The binder covers a patch of helix and loop on a GGDEF domain-containing protein from an Elusimicrobiota bacterium, where nonpolar side chains lie among polar ones. Every structure and every change in binding described here is computed, not measured.

Target sequence: MSIRREWFKRHLEILTQALGTVLGLKGRGEVQASIAALESALEKAFGMNGQLALAFPLEQFLSLALRGEKASPELLDALSRLFTEYAALLESSGRNSEAASARERAAALRAGL

Starting binder, a 63-residue minibinder: QEYALRILEKLRREFARKLRRAERSNKTAKTKAKEEKLRNILRQIRRFMRKIRRELREEERNN

This is the structural model for those sequences.
Amino acid sequence: MSIRREWFKRHLEILTQALGTVLGLKGRGEVQASIAALESALEKAFGMNGQLALAFPLEQFLSLALRGEKASPELLDALSRLFTEYAALLESSGRNSEAASARERAAALRAGL
Amino acid sequence: QEYALRILEKLRREFARKLRRAERSNKTAKTKAKEEKLRNILRQIRRFMRKIRRELREEERNN
Repeated sequence: MSIRREWFKRHLEILTQALGTVLGLKGRGEVQASIAALESALEKAFGMNGQLALAFPLEQFLSLALRGEKASPELLDALSRLFTEYAALLESSGRNSEAASARERAAALRAGL
Repeated sequence: QEYALRILEKLRREFARKLRRAERSNKTAKTKAKEEKLRNILRQIRRFMRKIRRELREEERNN
């Protein structure tokens, strides 16, 4: 197994676990904890906090996040789901401009599937 | 990696231009909030660049 394949698997696991944690916390009504968990996962997986992940154009975000590697469909799907949940949480917190940006990103990621 | 630094430097310049334009615009509560948001983004880009430079230095030491 190549180092690149292990890298993708590890990052997919981080994103998948973050989605599970966020959904669990969301089900308990813990919106701020859900946002923190999601933002922590982005930083752990890619080195970018949520603010940068939303501010950067999608192409540059992916180049930085994937370190130049091509995204697998599974990784794009996980990212799209992550930004979908991020948008819902941001909207619940009244951060509507950021929520709109997250929804646009989720849609753009899904279109690349 | 060096590609990441090149991308971040380009983004830093783009956001710096946006900040300069916002600073020249009308001074309202909305434009002041936009300026602060842009300043925060620039701080975060510089922090990310420092992290990548540190990673590159560690790679060079291990070679």

The target's A55, F56, P57 and L64 offer nonpolar surface, with N49, Q51 and Q60 nearby. The binder meets them with two helices, the first carrying I7, L8, L11 and F15, and the second N40, I41, Q44, I45 and F48. Each replacement below is made in the binder, and each variant is compared with the running best, initially the starting design.

## Variant 1: positions 8 and 15

The replacements are L to E at position 8 and F to L at position 15. L8 lies against target F56 and L64, and F15 against target A55 and F56.

The pair renders the binder less potent in the prediction. No reliable pose emerges, but a charge on nonpolar surface and the loss of an aromatic ring are both plausible costs.

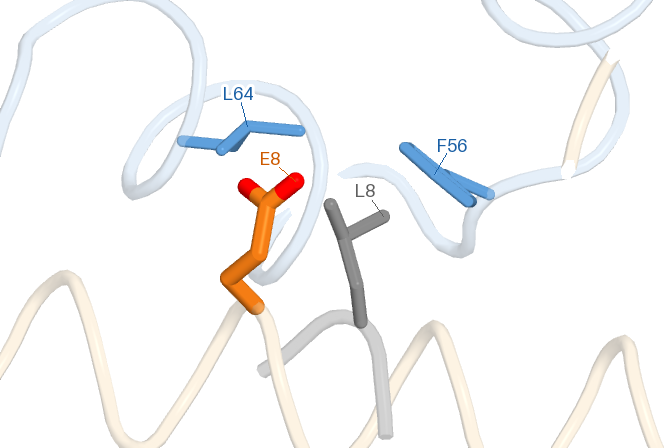
L to E at position 8 near target F56 and L64, with the old side chain gray, the new one orange and target residues blue. The close-ups each come from a single predicted structure, whose polar contacts are dashed; the discussion ignores those that don't recur across predictions.

## Variant 2: positions 8, 15 and 45

This variant has L to I at position 8, F to M at 15 and I to Y at 45. All the original side chains touch target F56.

The computed verdict is an impaired binder. Its placement is again uncertain. The replacements are largely nonpolar, which suggests that shape matters around target F56 as well as greasiness.

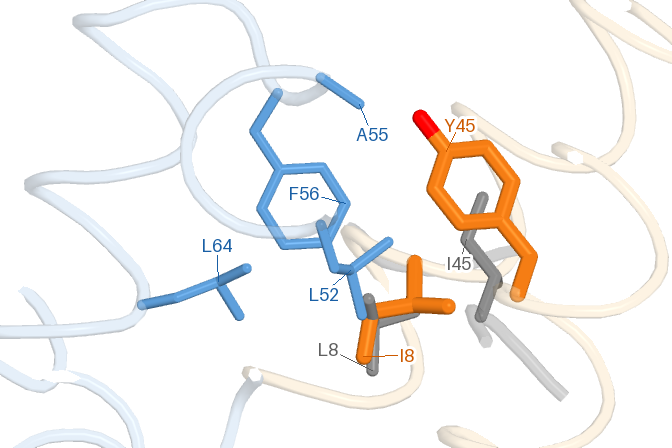
I to Y at position 45 and L to I at 8, with target L52, A55, F56 and L64.

## Variant 3: positions 4 and 14

The first helix receives A to L at position 4 and E to S at 14. A4 only grazes target L64, and E14 has no lasting contact.

The bottom line is greatly improved predicted binding, and this becomes the running best. L4 packs against target L64 and R67, binder F48 and I52 also gain contact with R67, and S14 stays clear. Leucine probably fills space that alanine leaves empty, although neither replacement is tested alone.

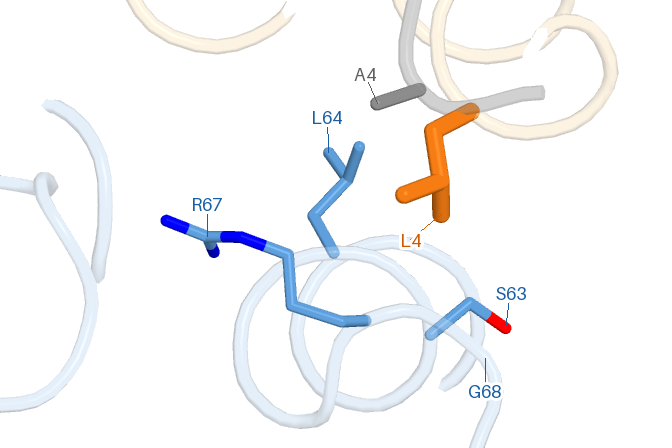
A to L at position 4, with target S63, L64, R67 and G68.

## Variant 4: positions 4, 37 and 55

Here the replacements are L to R at position 4, K to E at 37 and E to K at 55. L4 rests on target L64 and R67, K37 brushes target Q51, and E55 forms a salt bridge with target R67.

Together they lower the binder's predicted potency. R4 keeps the packing but brings positive charge near R67, K55 loses the bridge, and E37 still only brushes Q51. Binder F48 also leaves target L64 and R67. Trading attraction for repulsion likely contributes.

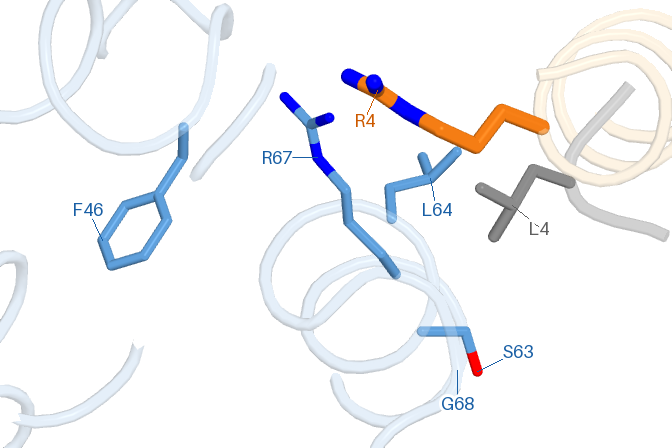
L to R at position 4, with target F46, S63, L64, R67 and G68.

## Variant 5: position 45

The sole replacement is I to M at position 45, in the second helix, where isoleucine touches target F56.

The modelled verdict is an improved binder, the new running best. M45 keeps F56 and adds target L52, while binder Q44 gains packing on target N49. Methionine is longer and unbranched, which probably lets it reach across both nonpolar residues.

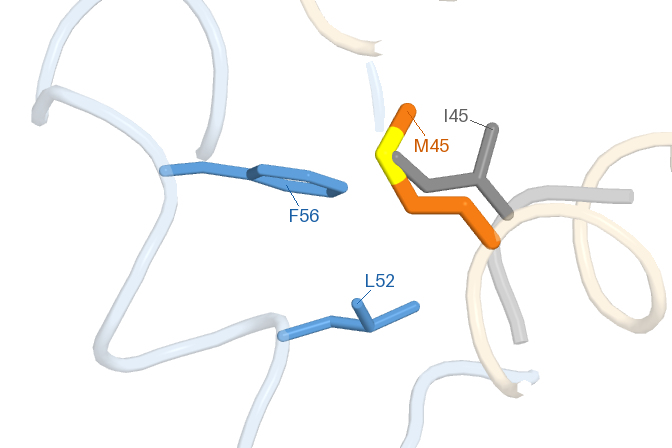
I to M at position 45, with target L52 and F56.

## Variant 6: position 46

The replacement is R to K at position 46, where arginine has no regular partner on the target.

Predicted binding is essentially unaffected, and the running best stands. K46 makes no lasting contact either, and preserving the charge at such a site probably changes little.

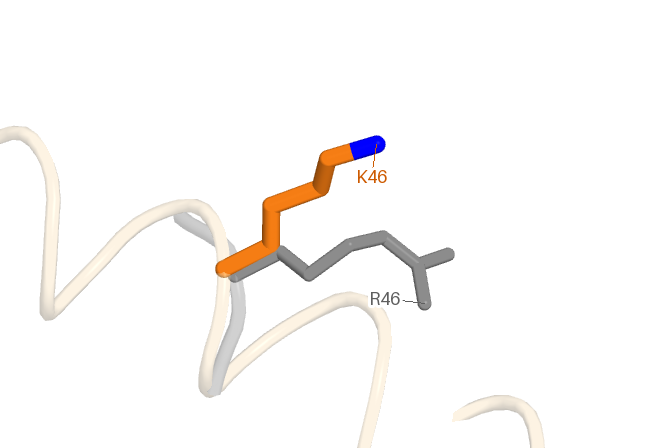
R to K at position 46, with no target residue close enough to draw.

## Variant 7: positions 25, 40 and 52

This variant combines S to A at position 25, N to S at 40 and I to L at 52. S25 sits in a loop without steady target contact, N40 skims target Q51, and I52 leans on target R67.

The combination makes the binder less potent, by prediction. S40 hydrogen-bonds to Q51, binder L52 keeps R67, and A25 stays clear. However, binder Q44 loses its packing on target N49, as does binder M45 on target L52. The contacts do not show which replacement is responsible.

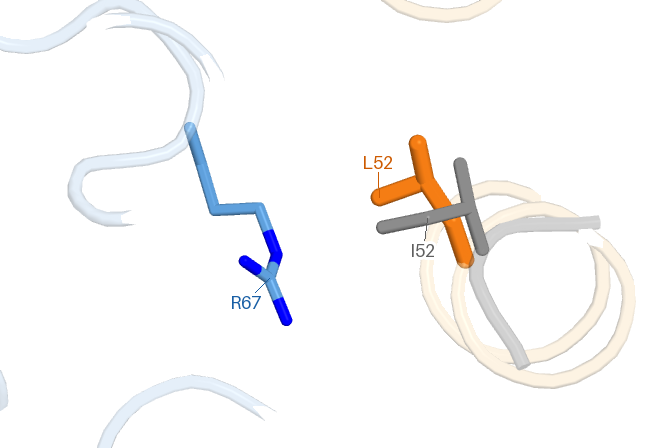
I to L at position 52, with target R67.

## Variant 8: positions 8, 37 and 48

The replacements are L to A at position 8, K to R at 37 and F to Y at 48. L8 touches target L64, K37 brushes target Q51, and F48 nestles among target G47, M48, L52, L64 and R67.

The computed verdict is a severely impaired binder. A8 hardly reaches L64, and R37 remains marginal. Y48 gains target F56 but loses R67, as does binder I52. Both the shortened side chain and the added hydroxyl may spoil the nonpolar fit.

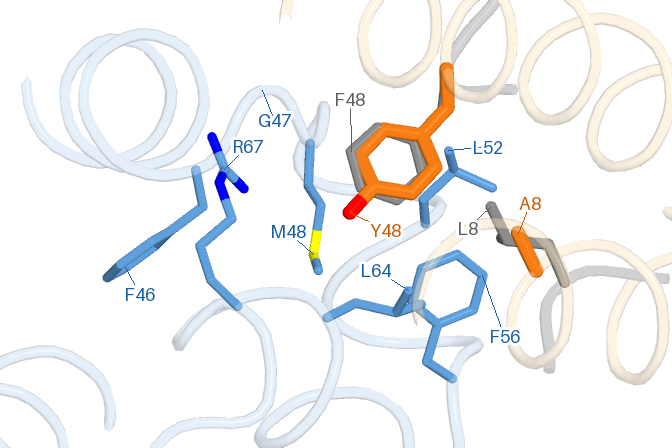
F to Y at position 48 and L to A at 8, with target F46, G47, M48, L52, F56, L64 and R67.

## Variant 9: positions 4, 48 and 55

Next come L to M at position 4, F to Y at 48 and E to K at 55. L4 and F48 both contact target L64 and R67, and E55 pairs with R67's charge.

The bottom line is far poorer predicted binding. M4 retains only L64, Y48 loses both L64 and R67, and K55 sets a like charge beside R67. Losing both packing and charge pairing around this arginine is a likely explanation.

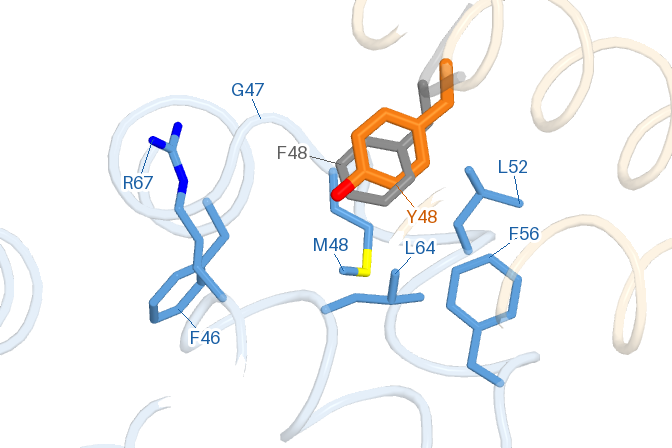
F to Y at position 48, with target F46, G47, M48, L52, F56, L64 and R67.

## Variant 10: positions 4 and 55

This variant has L to F at position 4 and E to R at 55, replacing the leucine on target L64 and R67 and the glutamate bridged to R67.

These render the binder much less potent in the model. No dependable pose results. The ring may be too bulky, and the arginine may repel target R67.

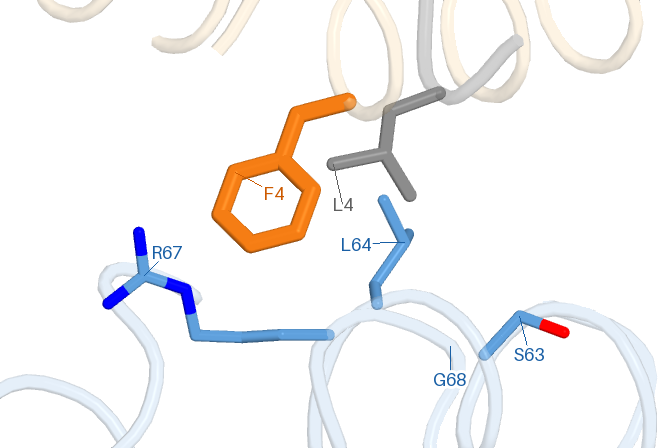
L to F at position 4, with target S63, L64, R67 and G68.

## Variant 11: positions 18 and 44

The replacements are K to Q at position 18 and Q to N at 44. K18 has no steady contact, while Q44 lies against target N49 and L52.

The predicted verdict is an equivalent binder, so neither is kept. Q18 stays clear. N44 retains the packing and hydrogen-bonds to target N49 and Q51, but binder M45 loses target L52. Gain and loss may cancel.

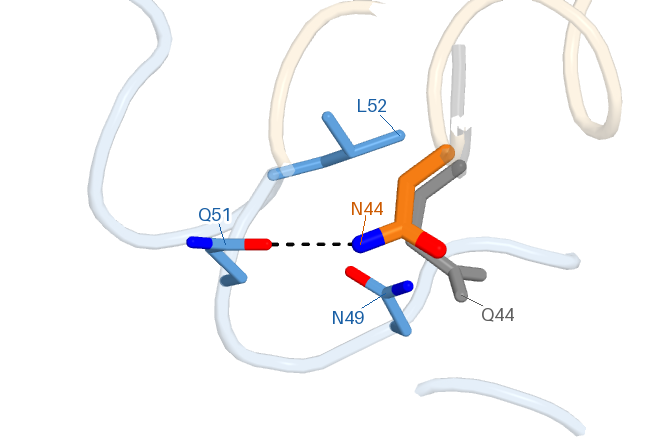
Q to N at position 44, with target N49, Q51 and L52.

## Variant 12: positions 7, 37 and 41

This variant carries I to L at position 7, K to F at 37 and I to T at 41. I7 contacts target Q60 and L64, K37 grazes target Q51, and I41 covers target Q51 and A55.

Modelled binding comes out far poorer. L7 keeps the same partners, F37 packs on Q51 with a backbone hydrogen bond, and T41 hydrogen-bonds to Q51 but gives up its packing. Binder L11 also loses target P57. The new bonds apparently cannot make up for the lost nonpolar contact.

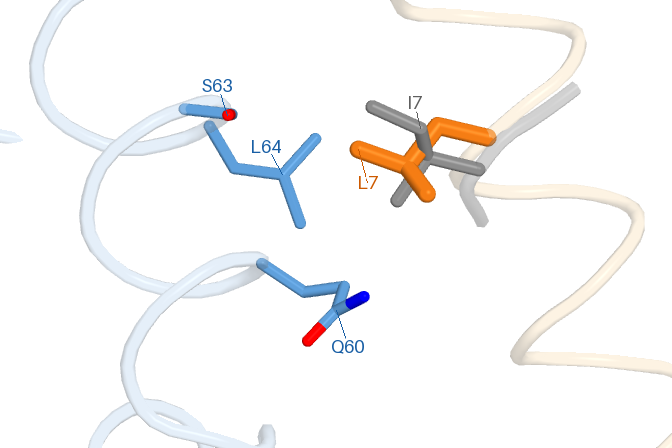
I to L at position 7, with target Q60, S63 and L64.

## Variant 13: positions 3, 11 and 55

The replacements are Y to K at position 3, L to F at 11 and E to T at 55. Y3 skims target R67 and G68, L11 sits on target F56, P57 and Q60, and E55 bridges to R67.

The set sharply reduces the binder's predicted potency. With no trustworthy pose, crowding at position 11 and a less favorable charge balance near R67 remain conjectures.

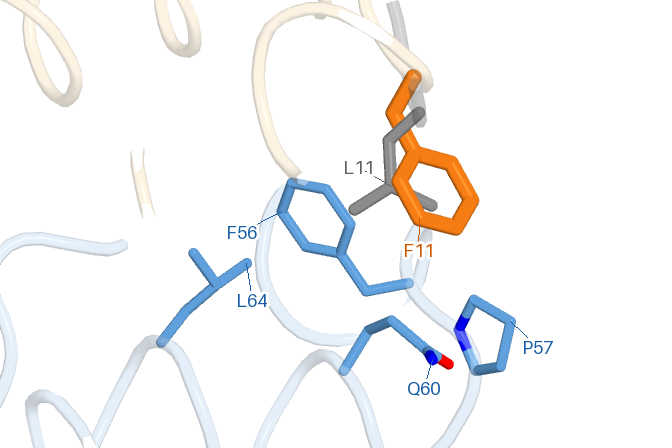
L to F at position 11, with target F56, P57, Q60 and L64.

## Variant 14: positions 41 and 51

The second helix receives I to L at position 41 and K to R at 51. I41 touches target Q51 and A55, and K51 touches target G47.

The computed verdict is an impaired binder. L41 adds target L52 to its partners, while R51 keeps G47 but approaches target R67. Repulsion may outweigh the extra packing, or leucine may simply fit less well.

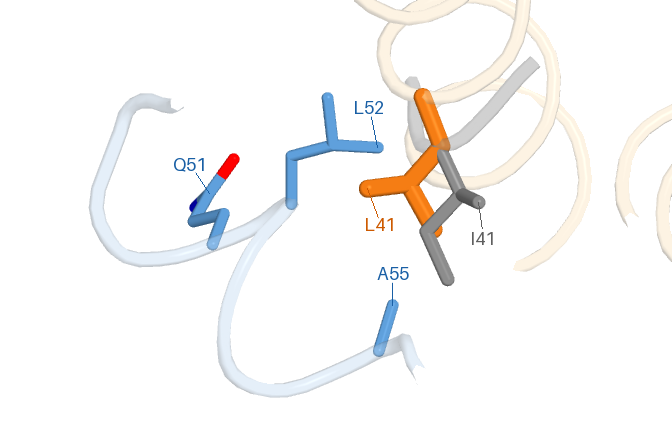
I to L at position 41, with target Q51, L52 and A55.

## Variant 15: positions 40, 44 and 56

This variant joins N to S at position 40, Q to N at 44 and L to I at 56. N40 skims target Q51, Q44 rests on target N49 and L52, and binder L56 has no lasting contact.

The bottom line is improved predicted binding, and all three enter the running best. S40 hydrogen-bonds to Q51, N44 bonds to N49 and Q51 while keeping its packing, and I56 stays clear. Unlike in variants 7 and 11, binder M45 keeps target L52. The short polar side chains may work best together, though a role for I56 cannot be excluded.

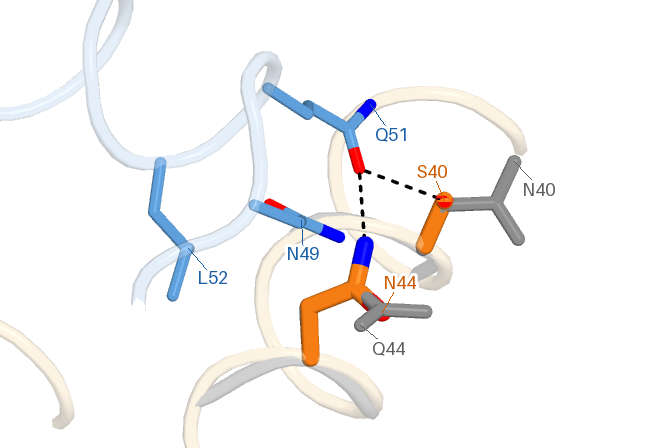
Q to N at position 44 and N to S at 40, with target N49, Q51 and L52.

## Variant 16: positions 10 and 18

The replacements are K to T at position 10 and K to Q at 18. Neither of these first-helix lysines contacts the target steadily.

The pair renders the binder far less potent in the prediction. The pose shifts, T10 grazes target R67, Q18 stays clear, and binder I41 loses target A55. The contacts do not explain the shift, and Q18 is tolerated in variant 11.

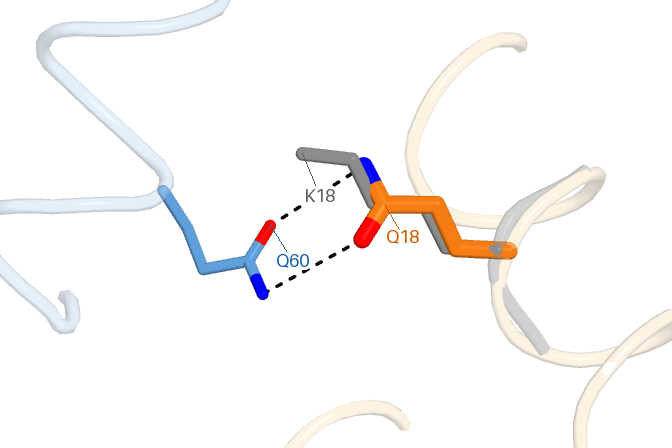
K to Q at position 18, with target Q60 and the old binder laid onto the new pose.

## Variant 17: positions 9, 10 and 52

Here the replacements are E to Y at position 9, K to T at 10 and I to L at 52. Of the originals, only I52 has a steady partner, target R67.

The modelled verdict is an equivalent binder, leaving the running best unchanged. Y9 and T10 stay clear, and binder L52 keeps R67. Binder K51 gains a salt bridge to target E43 and a hydrogen bond to the backbone of target G47, without evident net benefit. T10 and L52 thus seem tolerable in this setting.

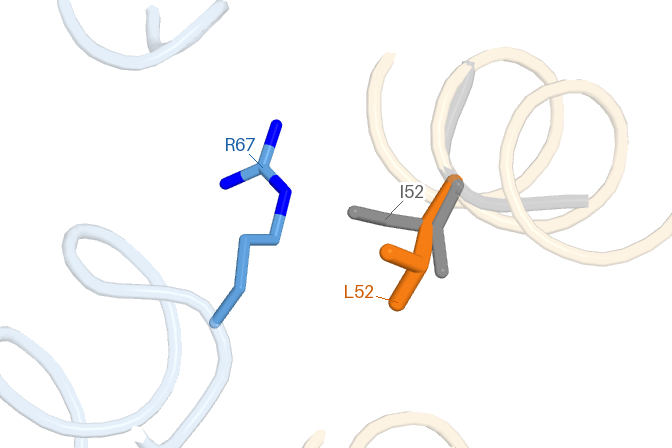
I to L at position 52, with target R67.

## Variant 18: positions 11, 15 and 45

The replacements are L to G at position 11, F to I at 15 and M to Q at 45. All the originals contact target F56, with L11 also on target P57 and Q60, F15 on target A55, and M45 on target L52.

Predicted binding is far poorer. The binder finds no convincing placement, probably because much of the nonpolar cover over F56 is gone. Glycine may also weaken the first helix.

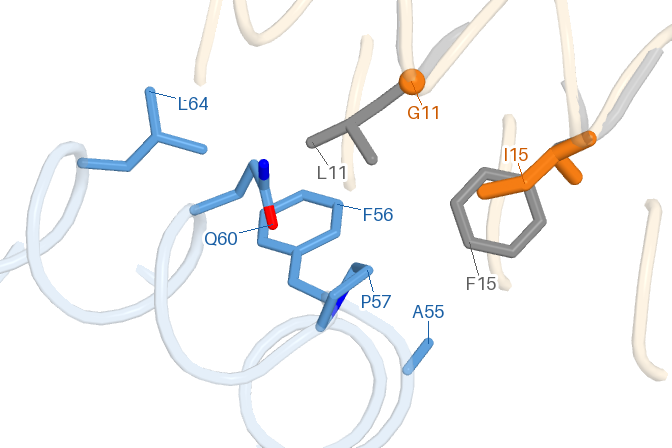
L to G at position 11 and F to I at 15, with target A55, F56, P57, Q60 and L64 and the variant laid onto the earlier design's pose.

## The best design and what the target favors

The overall best is variant 15: QEYLLRILEKLRRSFARKLRRAERSNKTAKTKAKEEKLRSILRNMRRFMRKIRREIREEERNN

It carries A to L at position 4, E to S at 14, N to S at 40, Q to N at 44, I to M at 45 and L to I at 56. Its interface is confidently modelled, and its predicted binding is far better than the starting design's.

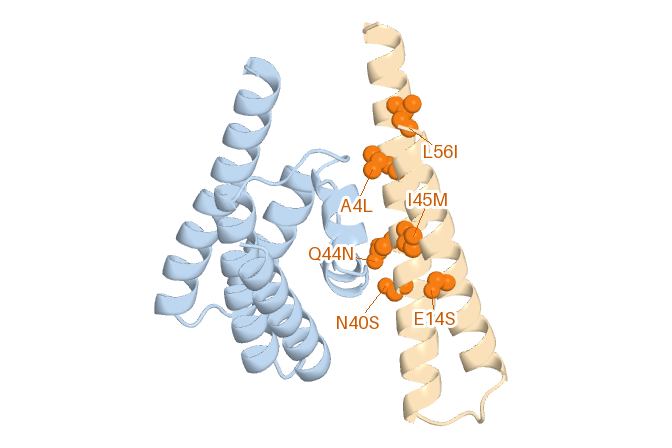
The whole final complex, with the target pale blue, the binder pale orange and side chains that differ from the start as orange spheres.

The predictions favor well-fitted nonpolar side chains over the target's L52, A55, F56 and L64, supplied by binder I7, L8, L11, F15, I41, M45 and F48. Methionine at 45 is the only gain isolated by a single replacement. At target N49 and Q51, they favor the short hydrogen-bonding pair of binder S40 and N44. Around target R67, they favor packing from binder L4, F48 and I52, with a negative partner at binder position 55.

They disfavor added positive charge near target R67, and shrinking, adding polarity to or adding rings to the nonpolar core. Most of these warnings come from combined replacements, so they apply more firmly to regions than to individual positions.